Q: A valine on a strand of TraB, an Escherichia coli protein, lies where both chains of an antibody Fv meet it in the starting model.

The target sequence, possibly a single domain, is: MNKVQIGAPRTSASPGVIMKPEGSVKIAVMNGSRQVDQVVNGEWLTMKVLPEAGLPKGIHQLSDAKDASKNVHPHKHVGQVLHDDGRNVYQFSEGGIVKHSRGIFEKPPVVGKNYEIAYSRGQGKVIGEVSQEQAAKAEQKRSRSI

The starting Fv is: VH: QVQLQESGPGLVKPSETLSLTCTVSGFSVSDYSWHWVRQAPGKGLEWLGVSLARGNTIYNTPFTSRLTISVDTSKNQFSLKLSSVTAADTAVYYCARMEDTPLDHWGQGTLVTVSS VL: EIVLTQSPDFQSVTPKEKVTITCRASQSVEGSVHWYQQKPDQSPKLLIKHASTLESGIPSRFSGSGSGTDFTLTINSLEAEDAATYYCQQSMWFPWTFGQGTKLEIK

Predicted starting complex, target first:
Amino acid sequence: MNKVQIGAPRTSASPGVIMKPEGSVKIAVMNGSRQVDQVVNGEWLTMKVLPEAGLPKGIHQLSDAKDASKNVHPHKHVGQVLHDDGRNVYQFSEGGIVKHSRGIFEKPPVVGKNYEIAYSRGQGKVIGEVSQEQAAKAEQKRSRSI
Amino acid sequence: QVQLQESGPGLVKPSETLSLTCTVSGFSVSDYSWHWVRQAPGKGLEWLGVSLARGNTIYNTPFTSRLTISVDTSKNQFSLKLSSVTAADTAVYYCARMEDTPLDHWGQGTLVTVSS
Amino acid sequence: EIVLTQSPDFQSVTPKEKVTITCRASQSVEGSVHWYQQKPDQSPKLLIKHASTLESGIPSRFSGSGSGTDFTLTINSLEAEDAATYYCQQSMWFPWTFGQGTKLEIK
């Protein structure tokens, strides 16, 4: 069922799906774009359409991100920045998506670029941008399964 | 090798429904997002709306009550219906493919005249 | 709705000269501006994507720059086939919008 947004009659989301809380965000990287969806009045709406930026294809639920400042292991996070909402920066890391306070960044990070971010006593520090080889090594650890 | 071809009646009477089809070759319509854009004679380009590949449809504000964009995967086509047309809807209508956000492929356009 | 204002509306230009067309957005669109060329009785053709990236197959005399609200299309050493109408377009916010167009003619 097609959703209709912005100046069109709304259609309902798929029946029987348990919706994420209001304001939840997901990033859909597929079909030639990166689409930022948000739950508005109980329905997923597409808020922006952006370039894919070399991000992994798929649907990435930002509500699943762990707060990296809260004793998340490992304490060093290497991977692509997925999204920056001005308050939090979301990054692919070992074990999934983590979020960092935007305030630890001196400049806005570039979505799609790989960063190394380390934590000590709950305080994050951006070490810098890293090579694709280092990011690939971290991604390999992330994709290991039981 | 993407090719887009608009088709439909060139003349539509006022108050009736303008109906156009864009036939796509080289790719499946289900893999991309597809836009409609129009251009009144001597005027600029006006974005009408998009069918996102995930199934969402977004229309420009003035057209929300009159415009329907739909996809027919079995025919590899997408279509536009604009109801209750007036002379102000006379334009060349273009279909276009979105790739990494710009509209990288356009059909040749089809003139639709709204006249008694 | 984001309004894109192009300048100039019209310009008559000597061959081999440099042409600059500007596009100003009413609000920030970051780098999400694209430029199209439309020749008489033809469909638009993508020239520049994402403010500054040249589309494949477009001559290198075309370039784009800018971010936020101010964008520029430049044609270095104008050629006769460049006589056309040029449009900027933003894809950051729905509804998508185009500038009003800039018509270039050759003297």

What kind of evidence do we have on its variants?

A: Every structure and outcome here is computed, with no measured affinity behind it. HC and LC mark the binder's heavy and light chains, and numbering runs sequentially along each chain instead of following an antibody scheme.

Q: The first step is HC p.Gly55Gln, in CDR-H2, where the glycine only grazes target Asn2. What happens?

A: Predicted affinity falls sharply, and no reliable binding pose emerges. Glutamine may disturb the loop's fit, but the glycine's faint contact does not explain so large a loss.

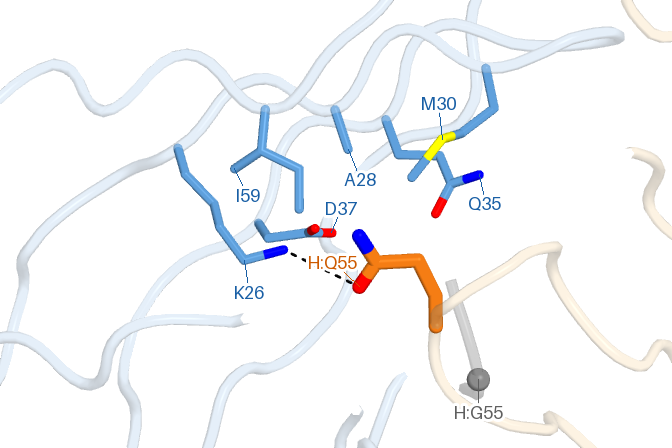
HC p.Gly55Gln, with the old binder laid onto the new pose, shows the old side chain in gray, the new in orange, and target residues including Lys26, Gln35 and Asp37 in blue. In every panel, a dashed line is a polar contact in that particular model; the text follows the consensus of the predictions, so the two can differ.

Q: What about HC p.Asp31Tyr in CDR-H1? The aspartate brushes target Asn31.

A: It comes out behind the starting design in the prediction. The tyrosine makes a backbone hydrogen bond to target Asn31, and the pose shifts. Perhaps accommodating the ring costs more than that bond returns.

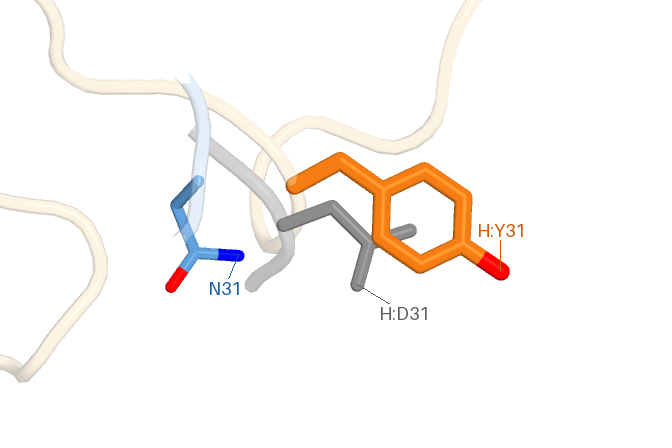
HC p.Asp31Tyr is shown with target Asn31.

Q: HC Asn56, in CDR-H2, hydrogen-bonds to target Thr46. How does HC p.Asn56His fare?

A: The predicted effect is negative, and the binder's placement becomes uncertain. Histidine can form hydrogen bonds too, but its ring probably cannot reproduce the geometry of the small amide.

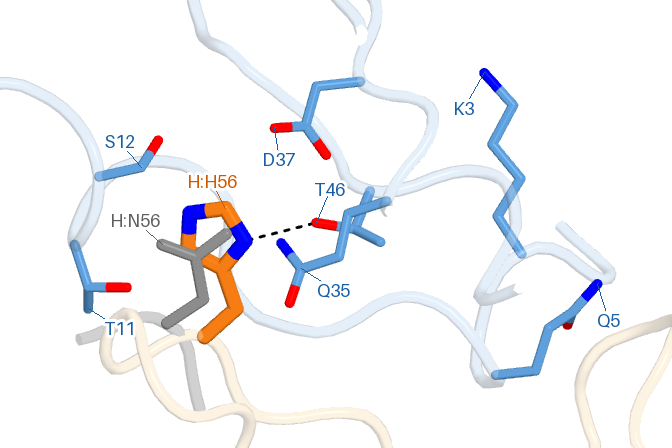
HC p.Asn56His appears with target residues including Gln35, Asp37 and Thr46.

Q: And LC p.Ser91His, in CDR-L3? The serine lightly touches that valine, target Val49.

A: This variant comes out far behind in the prediction, without a dependable pose. A likely reading is that there is room for serine here but not for an imidazole ring.

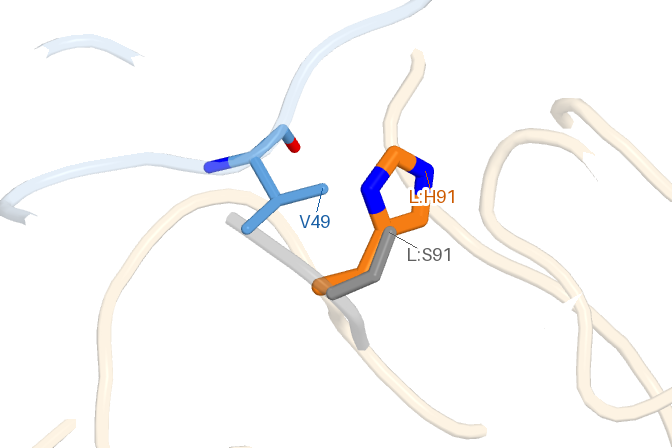
LC p.Ser91His is drawn with target Val49.

Q: HC Arg54, in CDR-H2, lies against target Ala28, Met30 and Gln35, hydrogen-bonds to Gln35 and Thr46, and forms a salt bridge with Asp37, though it sits near the positive Lys26. What does HC p.Arg54Asn do?

A: Predicted affinity falls steeply, and the complex has no trustworthy arrangement. A short, neutral amide presumably lacks both the reach to cover these strands and a charge to pair with either charged target residue.

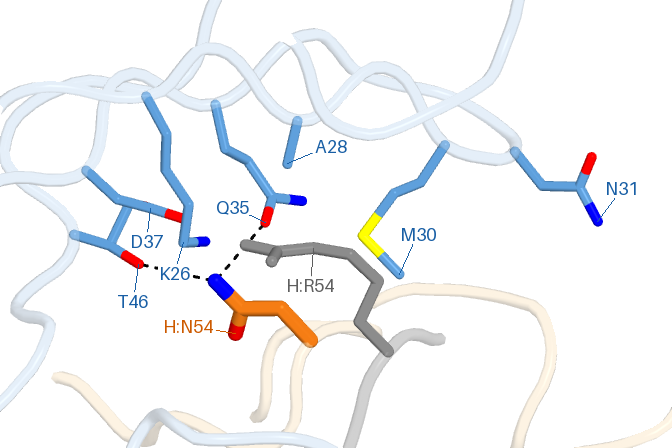
HC p.Arg54Asn is shown with target residues including Lys26, Met30, Gln35 and Asp37.

Q: In the same loop, HC Leu52 rests on target Thr46. What comes of HC p.Leu52Phe?

A: The prediction is about level, so the starting Fv remains the working design. The ring lies against target Gln35 and Val49. Nearby, HC Arg54, Asn56 and Thr57 gain contacts with target Ser14, Ser12 and Ala8, respectively, while HC Arg54 loses its packing against Gln35. The gains and losses seem to cancel.

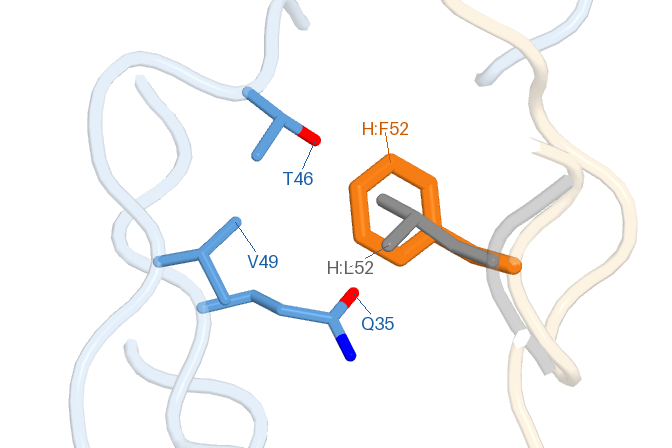
HC p.Leu52Phe appears with target Gln35, Thr46 and Val49.

Q: HC p.Ile58Asn replaces a CDR-H2 residue that skims target Gln5 and Ile6. What is the result?

A: It comes out ahead in the prediction and becomes the working design. The asparagine hydrogen-bonds to the backbone of target Thr46. LC Met92 gains a backbone-to-backbone bond with target Val49, and LC Phe94 settles against Thr46. In exchange, HC Arg54 and Met98 lose packing against target Gln35 and Val49, respectively, and HC Asp100 loses its backbone bond to target Gly32. An amide that can engage the strand's backbone plausibly does more here than an underused hydrophobic group.

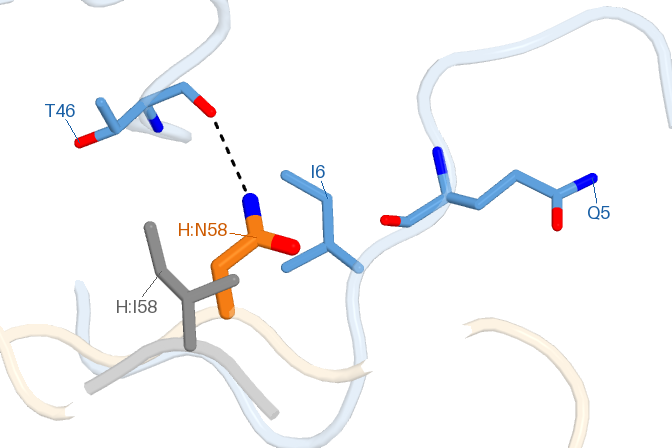
HC p.Ile58Asn is drawn with target Gln5, Ile6 and Thr46.

Q: In that design, HC Thr101 of CDR-H3 has only glancing contact with target Ser33, Val49 and Leu50. What about HC p.Thr101Phe?

A: The predicted effect is strongly negative, with no convincing pose. Although valine and leucine are hydrophobic neighbours, the space beside them may be too tight for a phenyl ring.

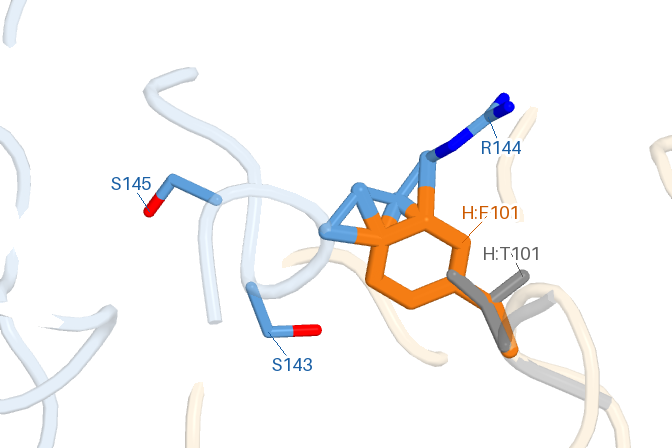
HC p.Thr101Phe is shown with target Ser143, Arg144 and Ser145, the old binder laid onto the new pose.

Q: LC Glu30, in CDR-L1, just reaches target Leu50. How does LC p.Glu30Val compare?

A: It comes out far behind in the prediction, and the binder cannot be placed with confidence. The glutamate may suit a solvent-exposed position, or a beta-branched residue may strain the loop. Its slight contact does not settle the matter.

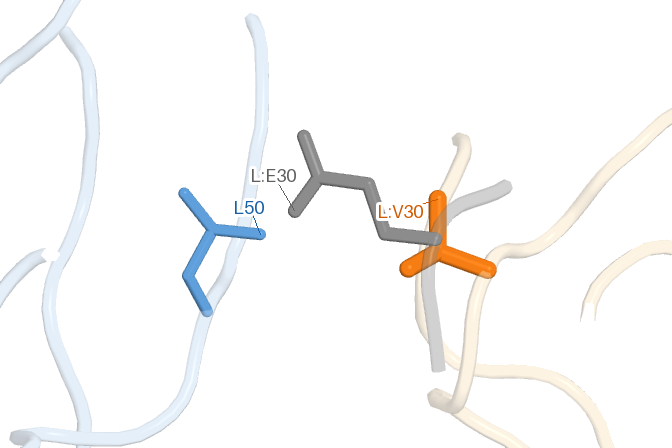
LC p.Glu30Val appears with target Leu50.

Q: LC Trp93, in CDR-L3, leans on target Lys48. What follows from LC p.Trp93Asp?

A: Predicted affinity holds roughly steady, and the working design keeps tryptophan. The aspartate forms a salt bridge with target Lys48, and the pose shifts. HC Leu52 meets target Val49, and HC Thr57 and Tyr59 hydrogen-bond to target Gln5. However, HC Arg54 and Asn58 lose their bonds to target Thr46, and LC Met92 no longer lies against Lys48. Lysine offers both a hydrocarbon stem and a charged tip, so either partner seems workable.

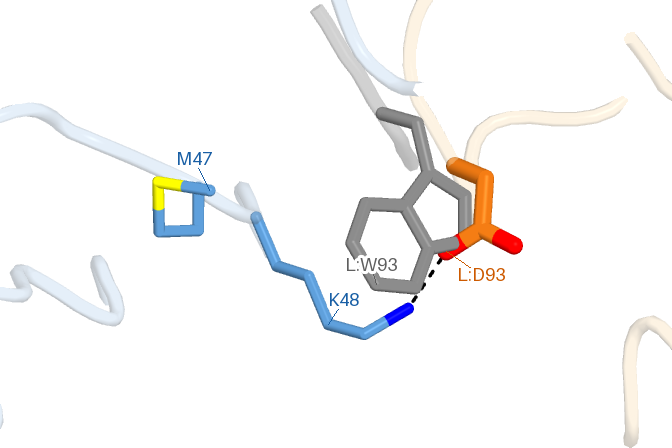
LC p.Trp93Asp is drawn with target Met47 and Lys48.

Q: Back at the glutamate on the fringe of target Leu50, what does LC p.Glu30Ile give?

A: A large fall in predicted affinity, with no well-defined pose. Isoleucine and valine are both hydrophobic and beta-branched, so their shared result suggests this class is unsuitable, without separating lost charge from altered shape.

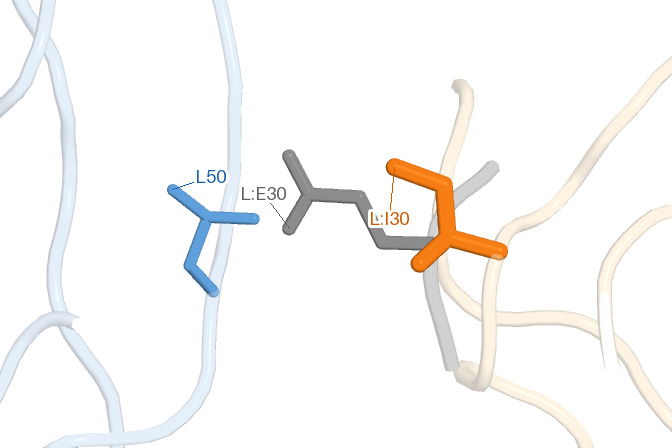
LC p.Glu30Ile is shown with target Leu50.

Q: In the working design, HC Gly55 faintly contacts target Arg10. How does HC p.Gly55Tyr turn out?

A: Predicted affinity rises, and the substitution joins HC Asn58 in the working design. The tyrosine rests against target Pro15 in a shifted pose, where HC Ser30, Tyr32 and Ser33 gain backbone hydrogen bonds to target Asn31. HC Ala53 loses its packing against Asn31, and HC Arg54 moves away from target Ala28 and the like-charged Lys26.

Aromatic rings often pair well with proline. Since glutamine comes out far behind here, the benefit probably reflects the ring and the new pose more than added bulk, although the two substitutions are made in different backgrounds.

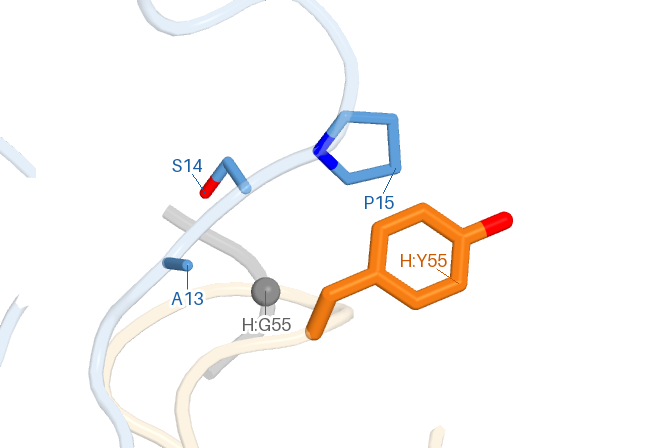
HC p.Gly55Tyr appears with target Ala13, Ser14 and Pro15, the old binder laid onto the new pose.

Q: HC Leu52 now sits against target Gln35. What does HC p.Leu52Phe do in this setting?

A: The predicted effect is again neutral, and leucine stays. Phenylalanine covers target Asn31 as well as Gln35, while HC Arg54 and Tyr55 gain backbone hydrogen bonds to target Ser14. The position appears to accept either hydrophobic residue, though it is unclear why the added contacts bring no advantage.

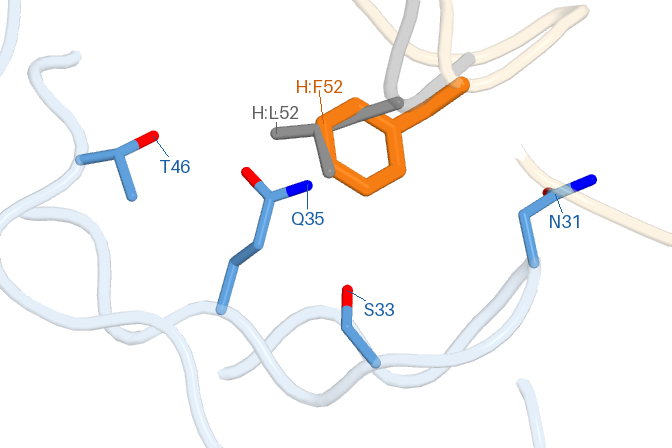
HC p.Leu52Phe is drawn with target Asn31, Ser33, Gln35 and Thr46.

Q: HC Arg54 has no persistent target contact in the working design. What about HC p.Arg54Glu?

A: The predicted effect is positive, and the substitution is kept. The glutamate forms a salt bridge with target Lys26 and both packs against Ser14 and makes a backbone hydrogen bond to it, though it lies near the negative Asp37. The pose shifts, bringing HC Leu52 onto target Val49 and HC Ala53 onto target Met30 and Asn31. Hydrogen bonds from HC Asn56, HC Thr101 and LC Met92 to target Gln35, Gly32 and Val49, respectively, are lost.

This patch carries both charges, so it can plausibly pair with arginine or glutamate depending on the pose, whereas asparagine can form neither salt bridge.

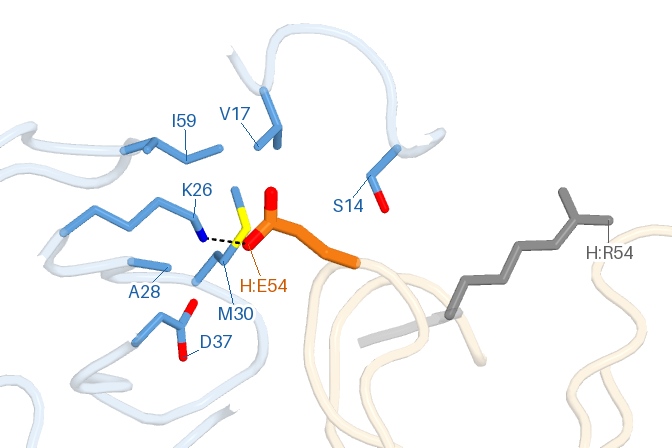
HC p.Arg54Glu is shown with target residues including Ser14, Lys26 and Asp37, the old binder laid onto the new pose.

Q: Which design ranks highest overall?

A: The one carrying HC p.Arg54Glu, p.Gly55Tyr and p.Ile58Asn, all in CDR-H2. It comes out far ahead of the start in the prediction, with a confidently modelled interface.

Its sequence is: VH: QVQLQESGPGLVKPSETLSLTCTVSGFSVSDYSWHWVRQAPGKGLEWLGVSLAEYNTNYNTPFTSRLTISVDTSKNQFSLKLSSVTAADTAVYYCARMEDTPLDHWGQGTLVTVSS VL: EIVLTQSPDFQSVTPKEKVTITCRASQSVEGSVHWYQQKPDQSPKLLIKHASTLESGIPSRFSGSGSGTDFTLTINSLEAEDAATYYCQQSMWFPWTFGQGTKLEIK

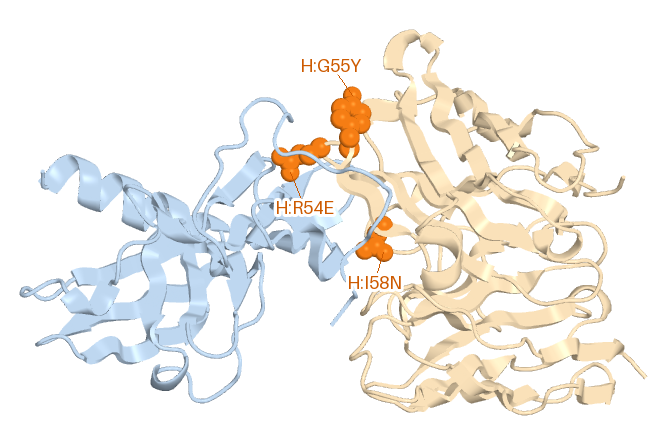
The whole final complex shows the target in pale blue and the binder in pale orange, with side chains that differ from the start as orange spheres.

Q: So what does this target want from a binder?

A: The predictions favor close packing along target Thr46 to Pro51, centred on Val49. HC Leu52, Met98 and Thr101 and LC Phe94 surround that valine, LC Met92 and Trp93 meet Lys48, and HC Asp100 and LC His50 meet Pro51. Hydrogen bonds border this patch, from HC Asn56 to target Thr46 and from CDR-H1 to target Asn31.

In CDR-H2, they favor a charged residue at HC 54 that can reach a partner, here glutamate with target Lys26, along with tyrosine at HC 55 and asparagine at HC 56 and 58. HC Tyr55 and Asn58 may act partly through the pose, since in the final model the tyrosine has no steady target contact and the asparagine rests on target Gln5. Phenylalanine at HC 52 and aspartate at LC 93 are tolerated without predicted gain.

The predictions disfavor the ring-bearing replacements tried at HC 31, 56 and 101 and LC 91, beta-branched hydrophobic residues at LC 30, asparagine at HC 54 and glutamine at HC 55. A residue that hardly contacts this target is not necessarily free to change.